# Side-chain replacements in a minibinder against FlgN

The target was the FlgN protein from Clostridium.

Target sequence: MEQMELDMRQVLKLLEKRYASILEIARLTRELEDALGRDDRASALLTLQMRADEMAKADEYMEEIWKMGESNAQNLQKLRWLFRTEPSAASEEGEEERAVYSLRKKICQMVERLQASDKRLSQRVAGLKSYYGTTIKI

Starting binder sequence: SLKKEFYKAVKEVQEKLDEDVLLLATLTVKEGKVTLNINVGRMGDYEISEENKKAIDEFVKNAIKIAKELAEEVKKQ

Computed backbone of the complex, before any changes:
Amino acid sequence: MEQMELDMRQVLKLLEKRYASILEIARLTRELEDALGRDDRASALLTLQMRADEMAKADEYMEEIWKMGESNAQNLQKLRWLFRTEPSAASEEGEEERAVYSLRKKICQMVERLQASDKRLSQRVAGLKSYYGTTIKI
Amino acid sequence: SLKKEFYKAVKEVQEKLDEDVLLLATLTVKEGKVTLNINVGRMGDYEISEENKKAIDEFVKNAIKIAKELAEEVKKQ
């Protein structure tokens, strides 16, 4: 048995990288709104591409975290507990687990802000000469 | 990951579109549900080319396929 416990420092490192990418997505979203307000097509296009790249990075960091549990059922269960348990319901935890919950809270707050910004951005794009628009919920 | 595949596809289709054609697309998972949002608009007065229309239609079909696969993956969790 090579590793008995989940590497919490690596989980935190990856989660911090994910948070940084989410902050960059927020910055790029504001930059995109500004570019659209100025009718600056070149800046809007560049910003859209950078934003899509950052969204992919944010997902990759979370995917890497989940991969840490692929070969060990106990580690997978701990990851599920860390990311599906509400922080207010936390049991007795070490410093690293509390840091994960703190970072989850920051990420959740930023994602909520991003959802509001995405709605404004979608309305701005739909207010252009629209060719296509859909929202699909599955 | 399917979300990584999705945003790669977003970048690829945006690169094929004219500079005045903007495509905004997001794929999110919340509480076991998948939401796909796509909006395409023009900043200029020019009609979207048939080449751009074909690229957008292809992307939409691919995006819906990815969203459906992601929904099945989420249900298994």

All structures and effects described here are a model's predictions, plausible but never measured.

## The binder's strands and first helix

In the first trial, replacing binder leucine 22 with isoleucine was predicted to leave binding about the same. The branched side chain kept target Leu48 and traded Ala44 for Leu36, Val125 and Leu128, apparently an even hydrophobic exchange. The starting binder remained the parent sequence, the best design so far.

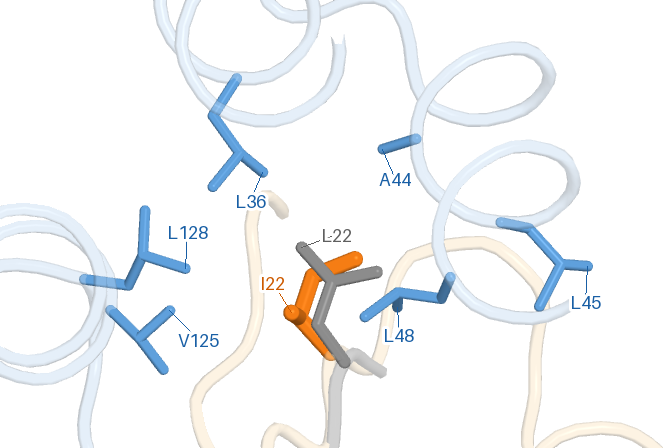
Leucine 22 to isoleucine near target Leu36, Ala44 and Leu48, with the old side chain gray, the new orange and target residues blue. Here and below, any dashes link polar atoms that lie close in one sampled model; the description keeps to bonds found in a majority of the models.

With lysine 4 to asparagine, valine 10 to alanine and glutamine 14 to aspartate, predicted binding weakened. Lys4 had formed a salt bridge with target Glu60, and Gln14 had rested against target Leu45. Disrupting these may have hurt, but the new complex was too uncertain to interpret.

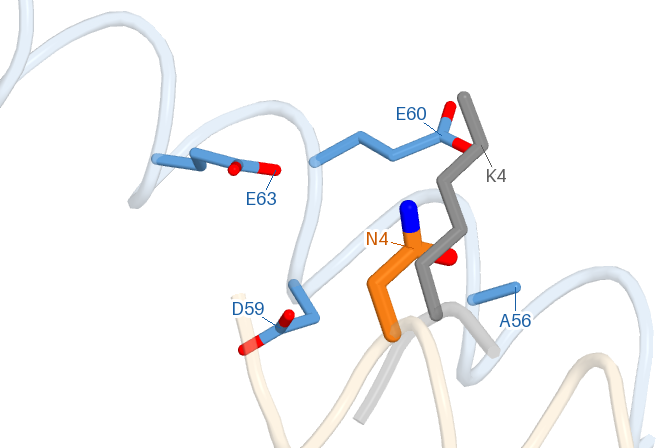
Lysine 4 to asparagine near target Asp59, Glu60 and Glu63.

Changed by lysine 33 to arginine and asparagine 39 to leucine, the binder was expected to bind about as strongly. Position 39 extended its reach from target Val125 to Ser122 and Ala126, while position 33 stayed peripheral. The extra packing brought no evident benefit, and neither replacement was kept.

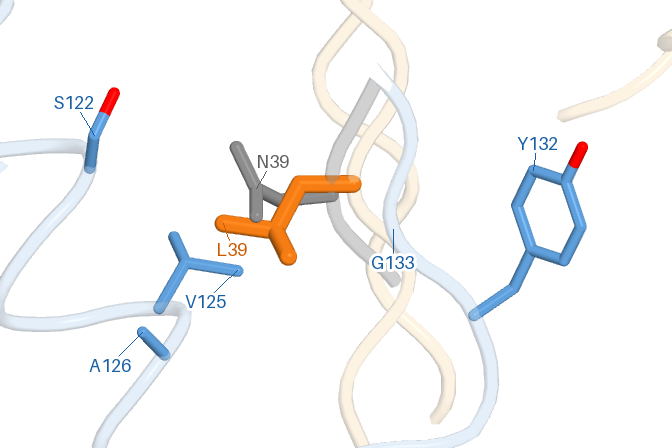
Asparagine 39 to leucine near target Ser122, Val125 and Ala126.

Given glutamate 19 to aspartate, the binder was predicted to bind much as before. The shorter acid still lay against target Leu45, and the parent sequence stood.

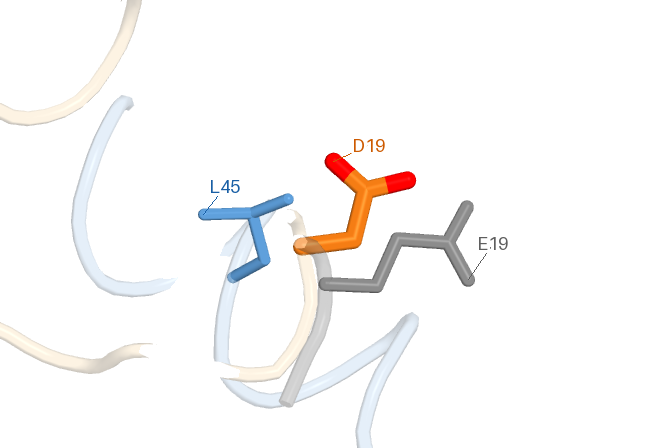
Glutamate 19 to aspartate beside target Leu45.

## The paired strands and neighbouring helices

With arginine 42 to leucine, modelled binding improved. Both residues packed against target Lys129 and shared a backbone hydrogen bond with it. Leucine plausibly suited the lysine's hydrocarbon stem without placing another positive charge nearby. Binder Asp20 also gained a salt bridge to target Arg41. This design became the parent sequence.

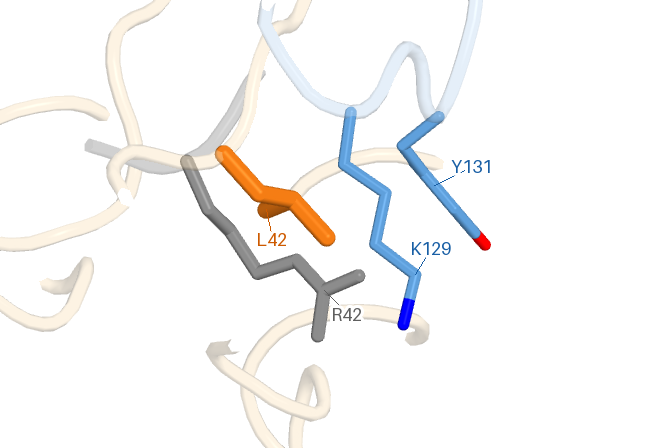
Arginine 42 to leucine near target Lys129 and Tyr131.

After glutamate 15 to tryptophan, leucine 42 to histidine and glutamate 47 to leucine, the binder was predicted to bind less strongly. Trp15 gained a hydrogen bond to target Gln49. His42 kept the contacts with target Lys129, whereas Leu47 lost a faint one. Giving up the nonpolar Leu42 may have mattered, but the contacts did not single out a cause.

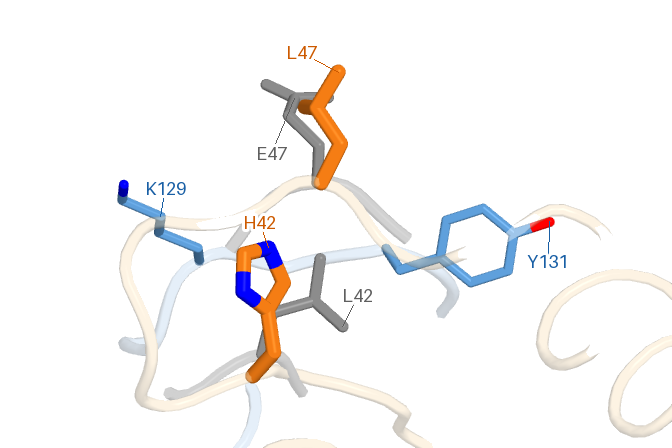
Leucine 42 to histidine and glutamate 47 to leucine near target Lys129 and Tyr131.

Given tyrosine 7 to leucine, the binder was expected to bind worse. Leucine still touched target Met55 but shifted from Ala52 to Ala56, and binder Gln14 and Leu22 lost their hold on target Leu45. A broad aromatic ring probably covered this alanine-lined helix face better.

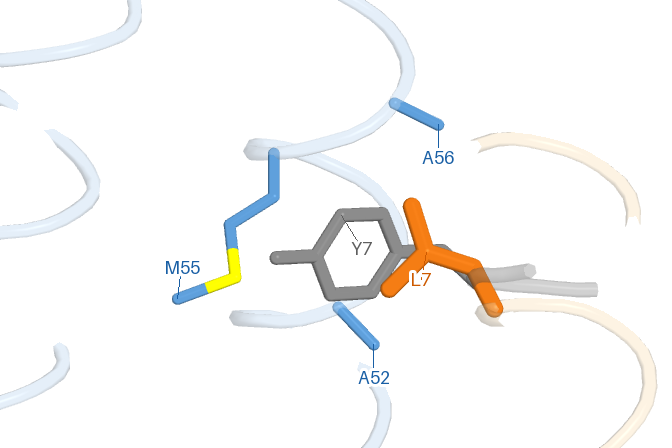
Tyrosine 7 to leucine near target Ala52, Met55 and Ala56.

With lysine 11 to phenylalanine, valine 34 to tyrosine and valine 40 to alanine, computed binding weakened sharply. Lys11 had formed a salt bridge with target Asp53. Both valines had paired with the target's strand, Val40 also nestling against its Tyr131 and Tyr132. Lost charge pairing and packing were possible causes, although the model could not place this binder reliably.

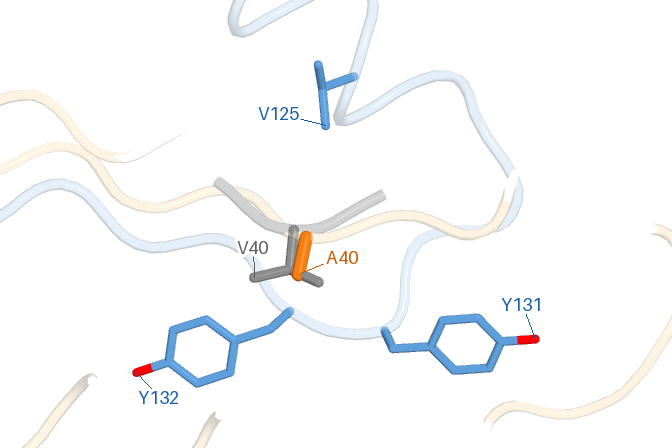
Valine 40 to alanine near target Val125, Tyr131 and Tyr132.

Carrying leucine 36 to histidine and glutamine 77 to asparagine, the binder was expected to bind less strongly. His36 preserved the backbone pairing and packing with target Ile136, but binder Ile38 and Lys68 lost packing against target Thr134 and Ile138, respectively. Asn77 gave up faint contacts with target Arg80 and Arg84. A polar ring may have unsettled the hydrophobic strand face, though either replacement could have been responsible.

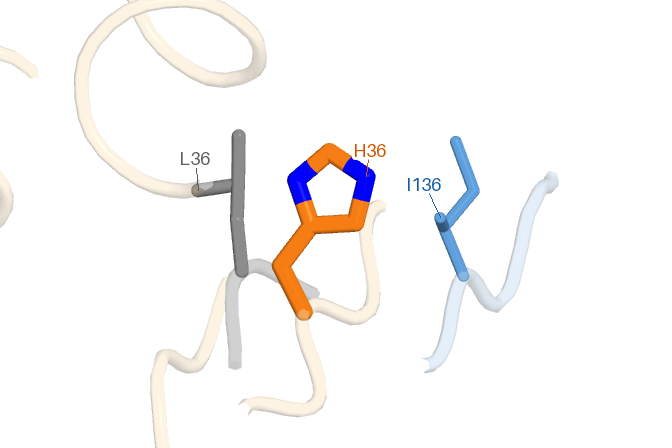
Leucine 36 to histidine beside target Ile136.

## The target's acidic patch and hydrophobic surfaces

Given lysine 3 to histidine and glutamate 15 to histidine, the binder was predicted to bind far better. Lys3 had simply leaned on target Asp59, whereas His3 also hydrogen-bonded to it and reached Glu63. A compact hydrogen-bond donor seemed to suit this acidic patch. His15 only grazed target Gln49, as glutamate had, but removing a negative charge could also have helped. Both replacements entered the parent sequence.

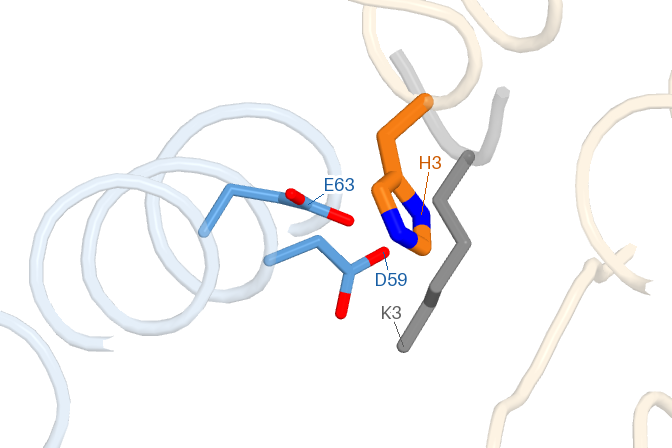
Lysine 3 to histidine near target Asp59 and Glu63.

With lysine 30 to asparagine, methionine 43 to phenylalanine and alanine 67 to phenylalanine, predicted binding held steady. Asn30 gained a hydrogen bond to target Arg18, Phe43 added target Leu36 and Leu128, and Phe67 covered target Ile136 through Ile138. Losses at binder Ser1 and Lys11 may have offset these gains. The parent sequence was unchanged.

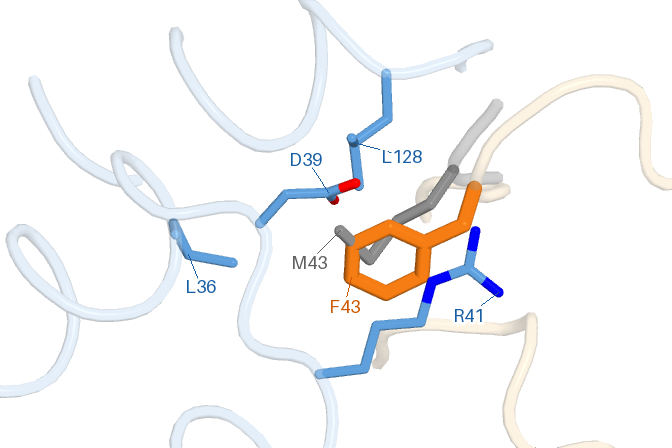
Methionine 43 to phenylalanine near target Leu36, Arg41 and Leu128.

After leucine 22 to alanine, leucine 42 to phenylalanine and lysine 53 to aspartate, the binder was predicted to bind less strongly. Ala22 no longer reached target Leu36, and Asp53 exchanged packing against target Tyr131 for a hydrogen bond. Phe42 kept the same partners as leucine. Reduced nonpolar coverage was a reasonable, unproven explanation.

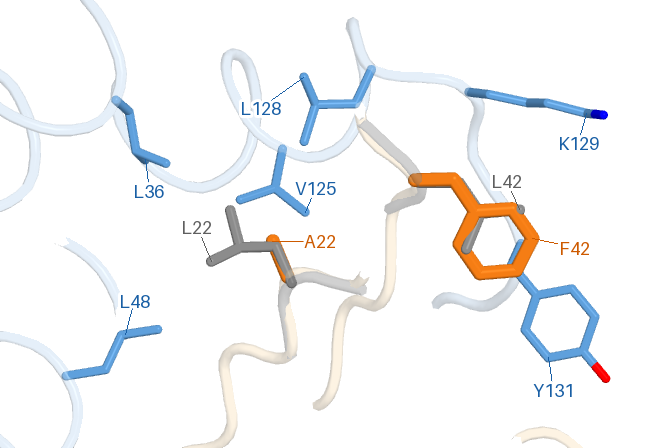
Leucine 42 to phenylalanine and leucine 22 to alanine near target Leu36, Val125, Lys129 and Tyr131.

Given glutamate 19 to aspartate, threonine 35 to tryptophan and methionine 43 to valine, the binder was expected to bind about as well. Asp19 and Val43 retained target Leu45 and Arg41, respectively, while Trp35 touched target Thr135 as well as Lys137. These sites appeared tolerant of size changes, and the replacements were set aside.

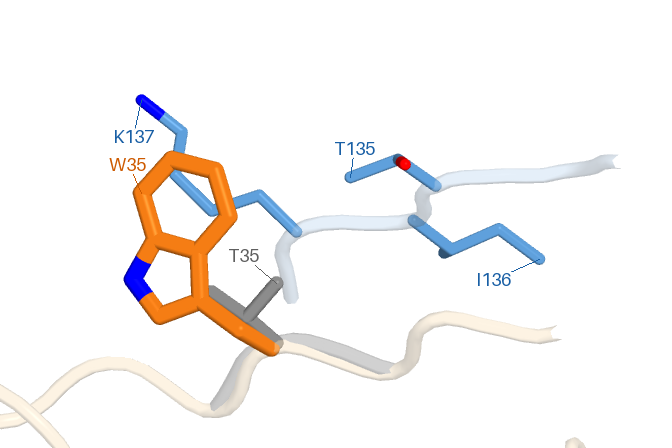
Threonine 35 to tryptophan near target Thr135, Ile136 and Lys137.

## Charged residues at the rim

With glutamine 77 to aspartate, predicted binding weakened greatly. Gln77 had lain against target Trp66 and made backbone hydrogen bonds to target Arg80 and Arg84. Aspartate exchanged these for a salt bridge to Arg84, and binder Lys76 lost its backbone bond to target Arg80. The new charge pair apparently could not substitute for a well-seated chain end.

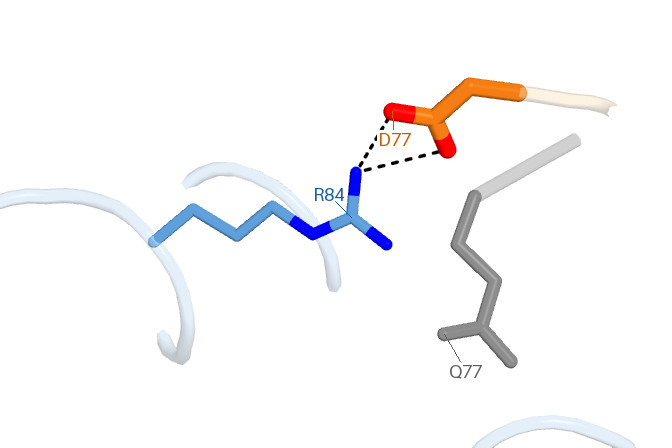
Glutamine 77 to aspartate near target Arg84, with the old binder laid onto the new pose.

Changed by glutamate 47 to proline, the binder was expected to bind just as strongly. The loop lost its salt bridge to target Lys129, which suggested that this pairing contributed little. The parent sequence kept glutamate.

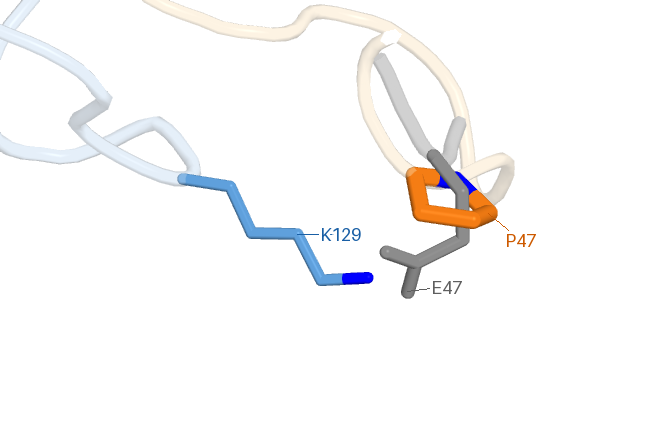
Glutamate 47 to proline near target Lys129.

## Around target Asp118 and Leu121

Given leucine 24 to glutamate and lysine 53 to phenylalanine, the binder was predicted to bind worse. Glu24 gained a salt bridge to target Arg51 and a hydrogen bond to Ser122, but left target Leu121 and sat near the like-charged Asp118. Phe53 scarcely reached target Tyr131, against which lysine had packed. Repulsion and lost packing may both have contributed.

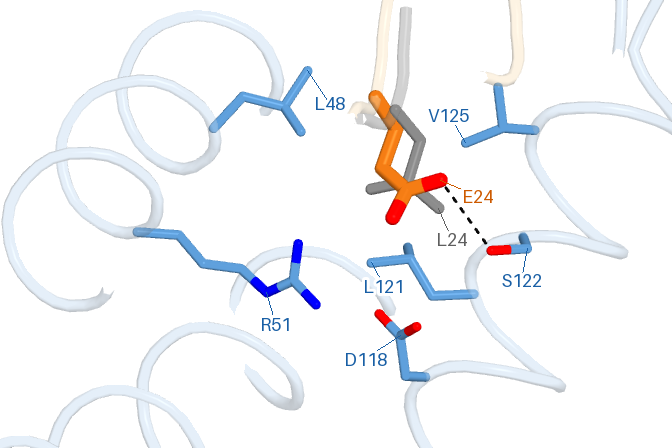
Leucine 24 to glutamate near target Arg51, Asp118, Leu121 and Ser122.

With lysine 30 to asparagine, glycine 41 to tyrosine and methionine 43 to phenylalanine, computed binding improved. Where glycine had made only glancing contacts, Tyr41 lay against target Leu121, Ser122, Leu128 and Ser130 and hydrogen-bonded to the target backbone at Asp118, Lys119 and Leu121. Asn30 met target Cys108 and Val111, and Phe43 again added target Leu36 and Leu128. Those two replacements had brought no gain alongside Phe67, which pointed toward the space-filling tyrosine, although it was never tried alone. All three were kept.

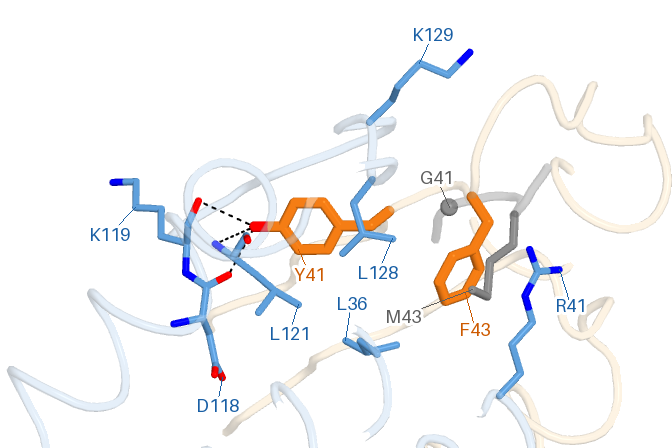
Glycine 41 to tyrosine and methionine 43 to phenylalanine near target Leu36, Arg41, Asp118, Leu121 and Leu128.

## The whole interface

That trial produced the best design, predicted to bind far better than the starting binder. It carried the new residues His3, His15, Asn30, Tyr41, Leu42 and Phe43.

Final binder sequence: SLHKEFYKAVKEVQHKLDEDVLLLATLTVNEGKVTLNINVYLFGDYEISEENKKAIDEFVKNAIKIAKELAEEVKKQ

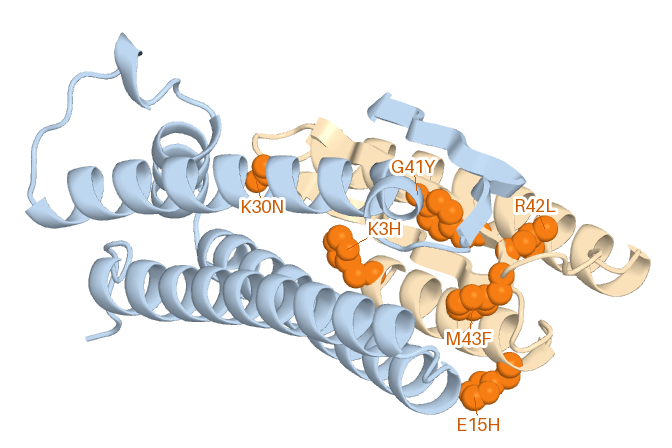
The final complex, with the target pale blue, the binder pale orange and side chains differing from the start as orange spheres.

The predictions favored a binder strand, from Val34 to Leu42, paired with the target strand from Lys129 to Ile138. Along it, they favored nonpolar side chains at binder positions 36, 40 and 42, and probably a hydrogen-bonding aromatic at 41. Against the target's acidic helix, the preferred binder offered histidine at 3, accompanied by histidine at 15, an aromatic ring at 7 and lysines at 4 and 11. It also kept sizeable aliphatic residues at 22 and 24, Lys53, and glutamine at 77. Single replacements supported the preferences at 7, 42 and 77, while the others rested largely on combined changes.

The predictions argued against shortening Gln77 or removing the ring of Tyr7 and, less certainly, against alanine at binder positions 22 or 40 and an acid beside target Asp118. Added contacts or salt bridges did not reliably improve modelled binding, particularly when they displaced existing packing.